Client: A tryptophan on a target loop stands out in this site, touching both helices of my 75-residue minibinder. The target is the outer-membrane lipoprotein carrier protein of a candidate division WOR-3 bacterium, or possibly one domain of it.

Target: MKKLLLLLFLFSACIPRKVLRKELDIEKFQQHLRELYEELSNCEVKGSYTFKATNFNLSGKFSMIKKGKEWILVLQNPINPSIIKVNEDTLPIKDILFQDWESSSIKYEILGNSIKLHYKDSSVIKIETFNSLPHQISYDGITAILTYSEGKLKQIKIQSDEGILDLKLIY

Starting binder: SEEEKKQRLIAAALAILIINALLFIVAIFSAAASGKKKKKKKSSSEEQQKFLKKAASSFKKSFKSFKKIVKSSSN

Predicted complex (target, then binder):
Amino acid sequence: MKKLLLLLFLFSACIPRKVLRKELDIEKFQQHLRELYEELSNCEVKGSYTFKATNFNLSGKFSMIKKGKEWILVLQNPINPSIIKVNEDTLPIKDILFQDWESSSIKYEILGNSIKLHYKDSSVIKIETFNSLPHQISYDGITAILTYSEGKLKQIKIQSDEGILDLKLIY
Amino acid sequence: SEEEKKQRLIAAALAILIINALLFIVAIFSAAASGKKKKKKKSSSEEQQKFLKKAASSFKKSFKSFKKIVKSSSN
Repeated sequence: MKKLLLLLFLFSACIPRKVLRKELDIEKFQQHLRELYEELSNCEVKGSYTFKATNFNLSGKFSMIKKGKEWILVLQNPINPSIIKVNEDTLPIKDILFQDWESSSIKYEILGNSIKLHYKDSSVIKIETFNSLPHQISYDGITAILTYSEGKLKQIKIQSDEGILDLKLIY
Repeated sequence: SEEEKKQRLIAAALAILIINALLFIVAIFSAAASGKKKKKKKSSSEEQQKFLKKAASSFKKSFKSFKKIVKSSSN
């Protein structure tokens, strides 16, 4: 009896296949998203852009700086640089940056390194992760591919049926 | 001077496209960071969904507008 119970205990100490296939650590993933959010909201970004569509290709450099309530974008193409100033009050950026995003209506479905976010109206955000970082995001016919180097977001490639916008970032 | 106006229109449209692309990404980050915590009221979830759809729509519209401006400028 006692030896049989010990044997059963030893067998129950084996890790079930379900436990070995751990879910994505949501807290670690959400912390990485907060860090990425803060990094992008600092508004001091340089890089290159490439816009591709059917029979059209445009590339150049950009830099973006926020001074007070004014966003200053400097766009360089092969011809002349352009300086575009955008007032923050005309953008919904404040509604994005510091909103308290507590929600019980958003439900996760996690499968390995993939996560699906579900909303009431059947809209689905699909996020593929790598090292608890978002690597690919799909929502509403838009696919964004995110590439990292040394823990920093280095490339955002956004694809839709209208074409491709490729942003390479330099910090 | 007409060429300068075309180039400035293209630059403005491109700036708006880049800003809307970043807003779309930030909106996704915000929505995903807030999910699965207990307790938010459904009205909060509906606001996040409306905002996310607005960000995606704004990006798609700016993408399409930029394409159209570039095509008409090349004529």

Consultant: All structures and outcomes here are computed predictions, untested by experiment. Replaced residues are always the binder's, and the partners they contact are the target's.

Client: Does replacing Phe29 with Ile and Ala56 with Met improve binding?

Consultant: No, predicted binding is far worse, with no reliable pose. Phe29, in the first helix, sits among the target's Leu33, Leu36 and Pro134; Ala56, in the second, lies against Tyr139. Ile may underfill its pocket, or Met may crowd Tyr139.

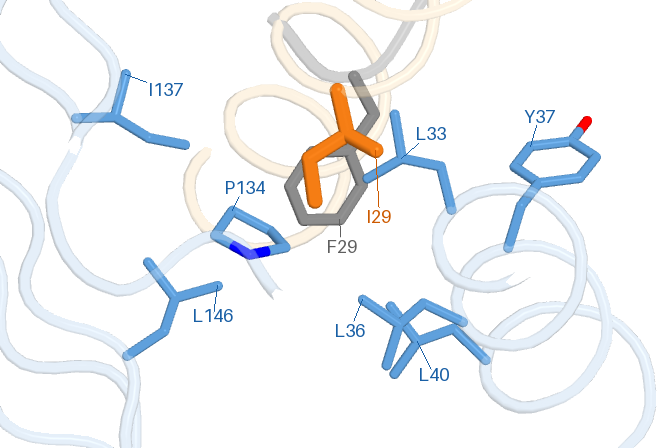
Phe29 to Ile near target Leu33, Leu36 and Pro134, with the old side chain gray, the new orange and target residues blue. These views use one predicted model apiece and draw its polar contacts as dashes; a bond that most other predictions lack is treated as absent in the text.

Client: What's the verdict on Phe66 to Lys with Val70 to Met?

Consultant: Unfavorable: much weaker predicted binding, and no dependable pose. These second-helix residues originally cover the target's Phe51, Leu58 and Phe56. A charge probably suits that oily patch poorly, though Met may contribute.

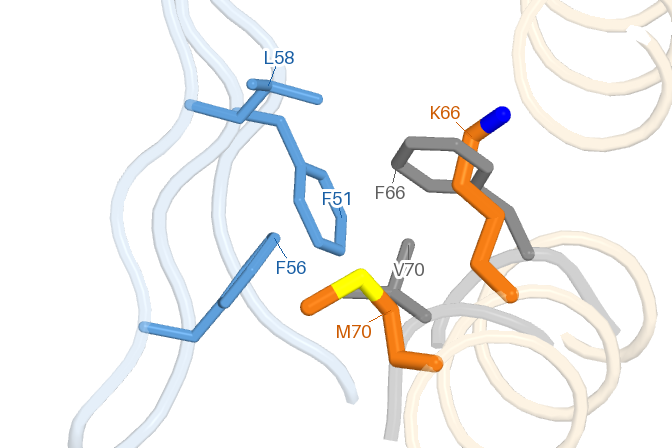
Phe66 to Lys and Val70 to Met, overlaid on the earlier pose, with target Phe51, Phe56 and Leu58.

Client: How would Phe29 to Lys with Leu52 to His affect complex formation?

Consultant: It is predicted to be strongly disfavored, leaving the pose uncertain. Leu52, in the second helix, normally meets Tyr119, Ile125 and Tyr139. Both replacements put polar groups into hydrophobic surroundings, a plausible cost.

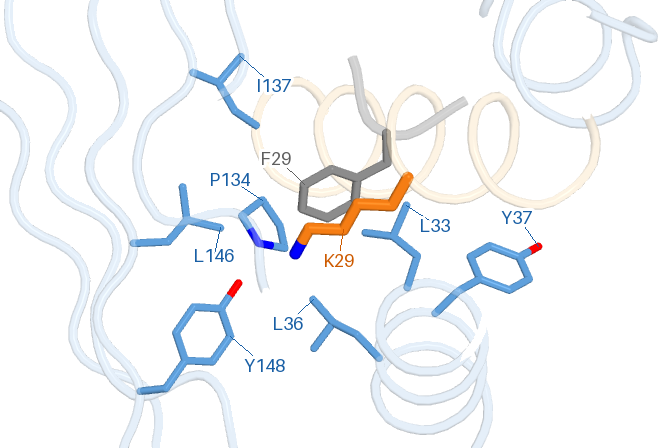
Phe29 to Lys near target Leu33, Leu36 and Ile137.

Client: With Ala11 to Glu and Leu23 to Arg, is binding tighter than for the running best?

Consultant: Yes, far tighter in the prediction, and both carry forward. In the first helix, Ala11 only grazes the target, whereas Glu hydrogen-bonds to Ser82. Arg gives up Leu23's contacts with Pro92 and Ile93 to lie against Leu91 and form a salt bridge with Glu88. This step can't divide the credit.

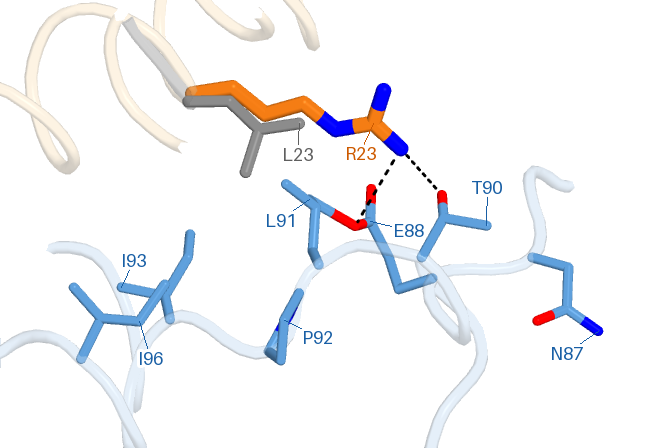
Leu23 to Arg near target Glu88, Leu91 and Pro92.

Client: Does changing Phe51 to Met and Phe66 to Leu help?

Consultant: Yes, predicted binding improves, and both are kept. The binder's second-helix Phe51 touches Leu91 and Ile96; flexible Met follows the target loop along Thr90, Leu91 and Pro92. Leu66 loses Leu58 but retains the target's Phe51. Apparently neither position needs a ring.

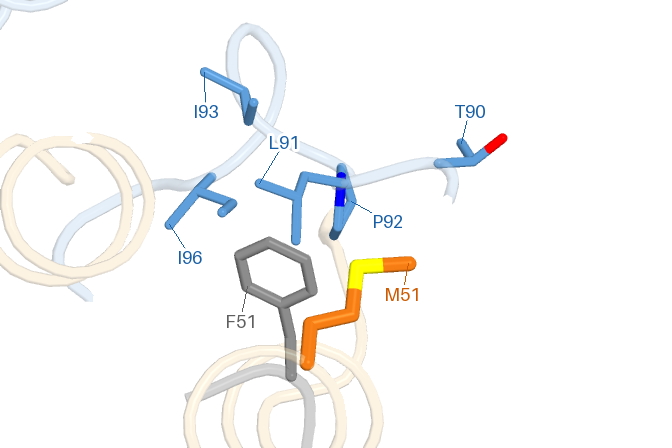
Phe51 to Met near target Thr90, Leu91 and Pro92.

Client: What's the verdict on Phe24 to Met with Leu66 to Ala?

Consultant: Unfavorable: modelled binding is much weaker. First-helix Met24 keeps Ile142 and Ile158 but loses the ring's contact with Tyr139. Ala66 still touches the target's Phe51, with less side chain to offer. Either loss of hydrophobic bulk could be responsible.

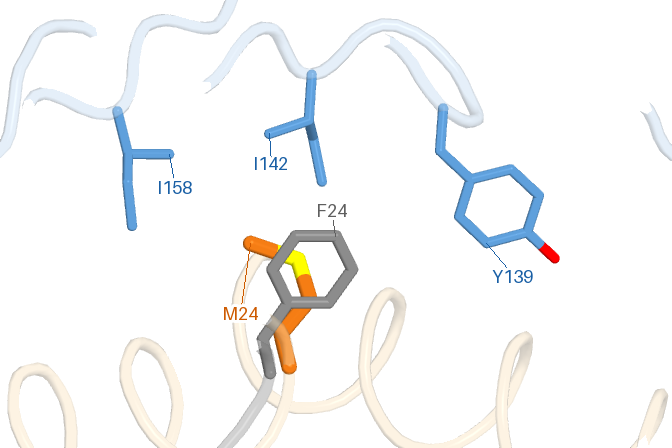
Phe24 to Met near target Tyr139, Ile142 and Ile158.

Client: What do you predict for Glu11 to Ala with Val26 to Met?

Consultant: Complex formation is predicted to be favored, making this the running best. Ala11 surrenders the Ser82 hydrogen bond, which therefore looks dispensable. In the first helix, Met26 keeps Val's contacts with Tyr37 and Leu40 and extends to Ser41 and Trp71, plausibly filling spare room.

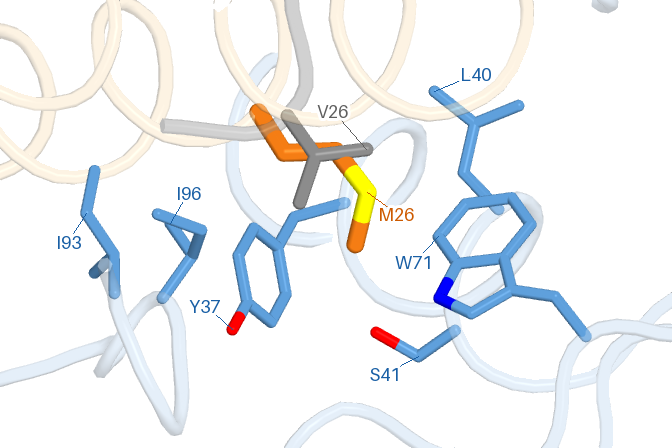
Val26 to Met near target Tyr37, Leu40, Ser41 and Trp71.

Client: Does Gln49 to Tyr with Lys67 to Ile bind more tightly than the running best?

Consultant: No, predicted binding is far weaker, and the binder shifts. In the second helix, Tyr49 rests against Ile106 and Tyr119 but loses Gln's hydrogen bonds to Asp121 and Ser123. Ile67 cannot make Lys's salt bridge or hydrogen bond with Glu162. Nonpolar contact seems a poor substitute.

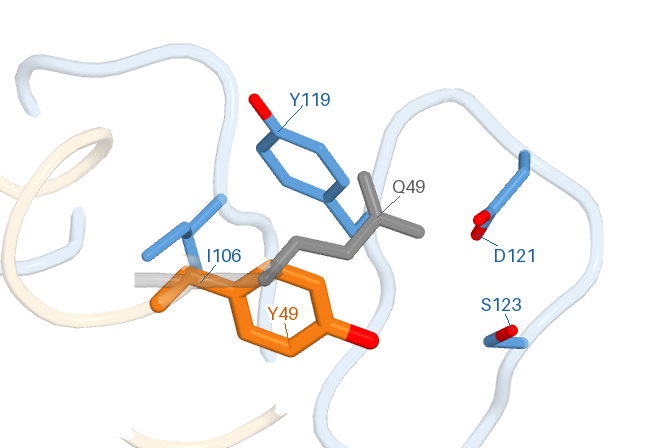
Gln49 to Tyr near target Tyr119, Asp121 and Ser123.

Client: Does Gln49 to Tyr with Lys50 to Gln improve binding?

Consultant: No, it is predicted to be far worse. Tyr49 meets Tyr119 and Val124, again without those hydrogen bonds. Neighboring position 50 has no lasting target contact before or after, so suspicion falls mainly on losing Gln49.

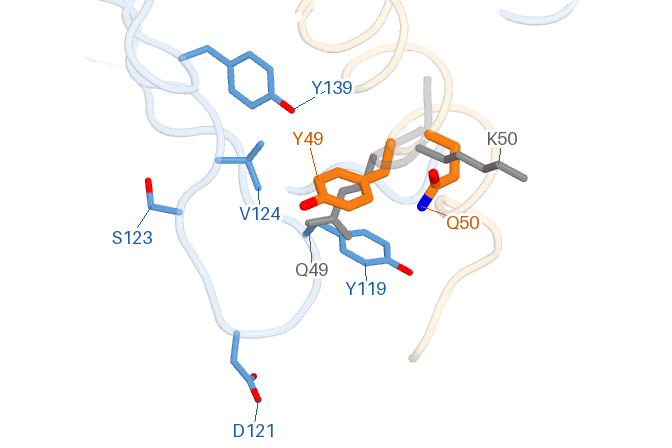
Gln49 to Tyr and Lys50 to Gln, with target Asp121, Ser123 and Val124.

Client: What's the verdict on Ala32 to Tyr with Lys60 to Tyr?

Consultant: Unfavorable: much weaker computed binding. First-helix Ala32 makes a backbone hydrogen bond to Gln30; Tyr instead pushes among Leu33, Trp101 and Ile125. Second-helix Tyr60 hydrogen-bonds to the target backbone but loses Lys's salt bridge with Asp140. The binder moves, suggesting the added bulk doesn't fit.

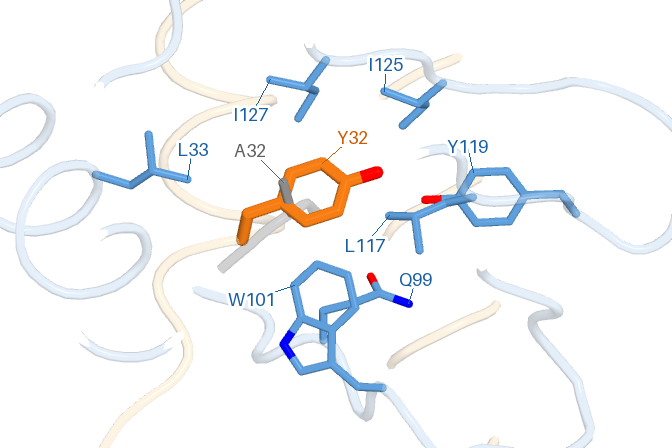
Ala32 to Tyr near target Leu33, Trp101 and Ile125.

Client: Predict the outcome of Phe29 to Gln with Lys38 to Arg.

Consultant: Complex formation is predicted to be strongly disfavored. Gln29 keeps only Leu33 from the ring's hydrophobic pocket. In the binder's loop, Arg38 turns a glancing contact with Asp100 into a salt bridge, which apparently can't compensate.

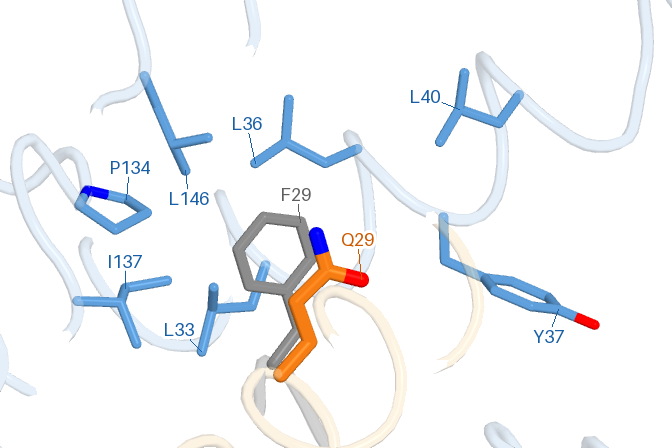
Phe29 to Gln near target Leu33, Tyr37 and Pro134.

Client: Does Ser30 to Val with Met51 to Leu bind more tightly than the running best?

Consultant: No, predicted binding is essentially unchanged, so neither is kept. First-helix Val30 trades a hydrogen bond to Leu97's backbone for contact with Tyr37, perhaps an even exchange. Met51 by now only brushes the target, and Leu has no stable contact.

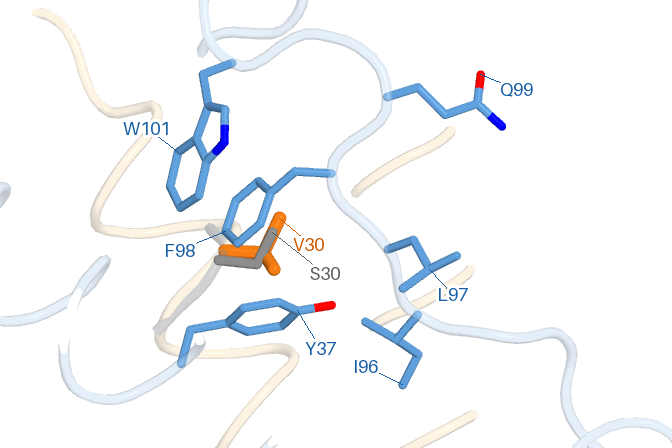
Ser30 to Val near target Tyr37, Leu97 and Phe98.

Client: Does Arg23 to Glu with Lys54 to Arg help?

Consultant: No, it's roughly neutral in the prediction, and the running best stands. Glu23 loses the salt bridge and puts like charge near Glu88, yet hydrogen-bonds to Trp71 and keeps Leu91, so the bridge seems optional. Second-helix position 54 just trades Ile93 for Pro92.

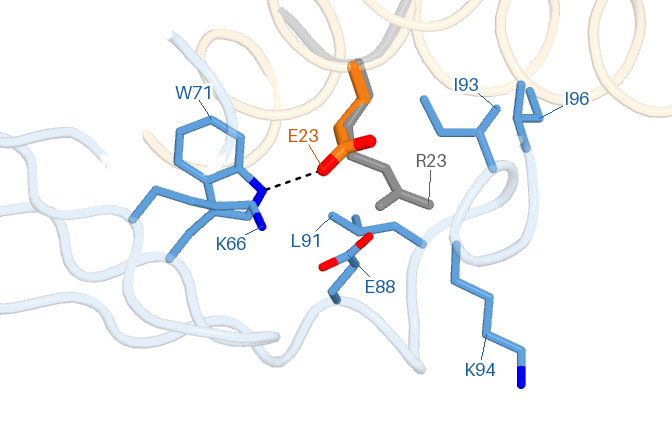
Arg23 to Glu near target Trp71, Glu88 and Leu91.

Client: What's the verdict on Arg23 to Tyr with Ser44 to Asn?

Consultant: Indifferent: no real predicted change, so neither is adopted. Tyr23 also hydrogen-bonds to Trp71 and touches Leu91. Arg, Glu and Tyr all offer a carbon stretch with a polar tip, which may matter more than charge. In the binder's loop, Asn44 exchanges a faint Trp101 contact for a hydrogen bond to Ser103.

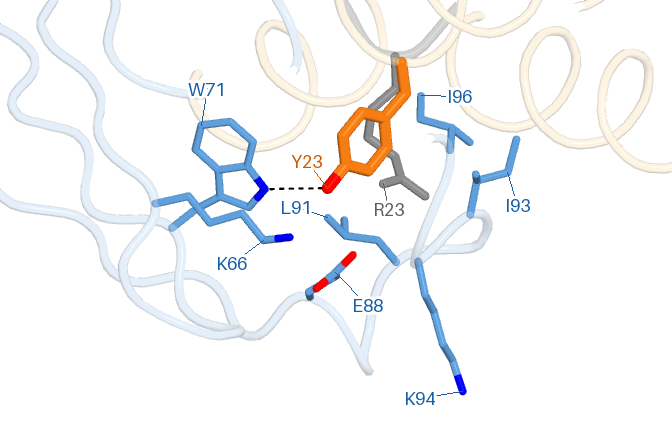
Arg23 to Tyr near target Trp71, Leu91 and Ile93.

Client: What do you predict for Ile10 to Trp with Lys53 to Tyr?

Consultant: Complex formation is predicted to be strongly disfavored, and the pose changes. First-helix Trp10 presses on Leu58, which Ile hardly reaches. Second-helix Tyr53 abandons the Asp121 salt bridge for Tyr119 and Tyr139. Crowding or the lost charge pairing could explain it.

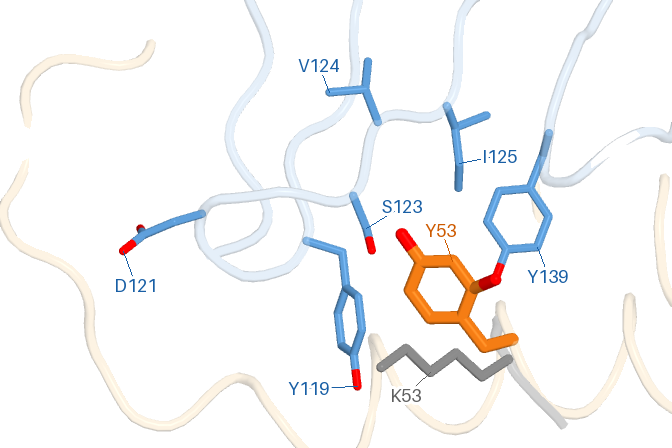
Lys53 to Tyr near target Tyr119, Asp121 and Tyr139.

Client: Does Ile28 to Val with Phe59 to Lys bind more tightly than the running best?

Consultant: No, predicted binding is far weaker, without a trustworthy pose. First-helix Ile28 fits against Ile125, Ile137 and Tyr139; second-helix Phe59 covers Ile142 and Ile158. Shortening one and charging the other probably undermines packing on these target strands.

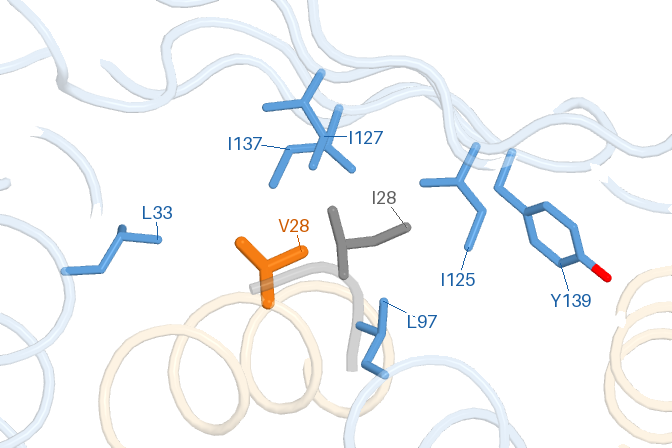
Ile28 to Val near target Ile125, Ile137 and Tyr139.

Client: Does Glu46 to Ala with Lys60 to Glu improve binding?

Consultant: No, it's predicted to be roughly neutral, and neither is kept. The second helix loses its salt bridges to Lys120 and Asp140, while Glu60 hydrogen-bonds to Ser160 despite nearby Glu162. Those bridges seem expendable, which points toward bulk as the trouble with the earlier Tyr32 and Tyr60 pair.

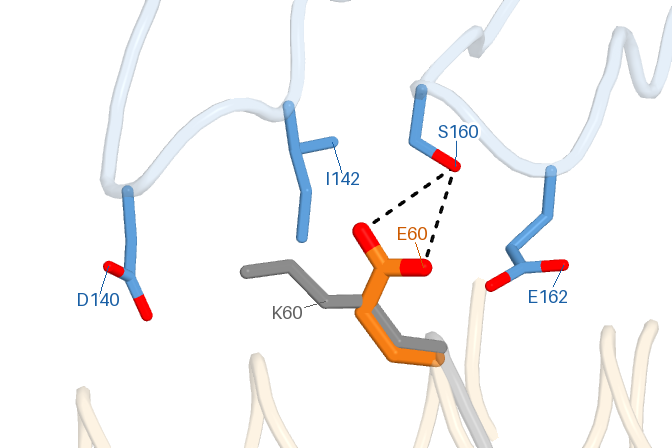
Lys60 to Glu near target Asp140, Ser160 and Glu162.

Client: Which design is best overall?

Consultant: The one with Leu23 to Arg, Val26 to Met, Phe51 to Met and Phe66 to Leu. It is predicted to bind far better than the start, with a confidently modelled interface.

Final binder: SEEEKKQRLIAAALAILIINALRFIMAIFSAAASGKKKKKKKSSSEEQQKMLKKAASSFKKSFKSLKKIVKSSSN

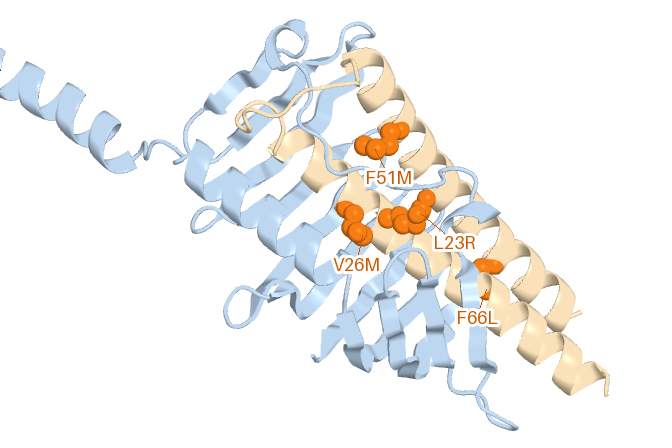
The final complex, with the target pale blue, the binder pale orange and side chains differing from the start as orange spheres.

Client: So what does this target want?

Consultant: Replacements came in pairs, so individual roles are inferred. The predictions favor a hydrophobic binder core: Phe29 in the target's Leu33 pocket, Met26 reaching Trp71, and Phe24, Ile28, Leu52 and Phe59 on the strands around Tyr139 and Ile142. Binder position 66 suits Leu against the target's Phe51, and position 23 suits a polar-tipped side chain of either charge or none.

They also favor keeping the binder's Gln49 and Lys53 beside the target's Asp121, and Lys67 beside Glu162. Avoid shrinking or charging the core, and be wary of large side chains at binder positions 10, 32 and 56, since added contacts often accompany weaker predicted binding.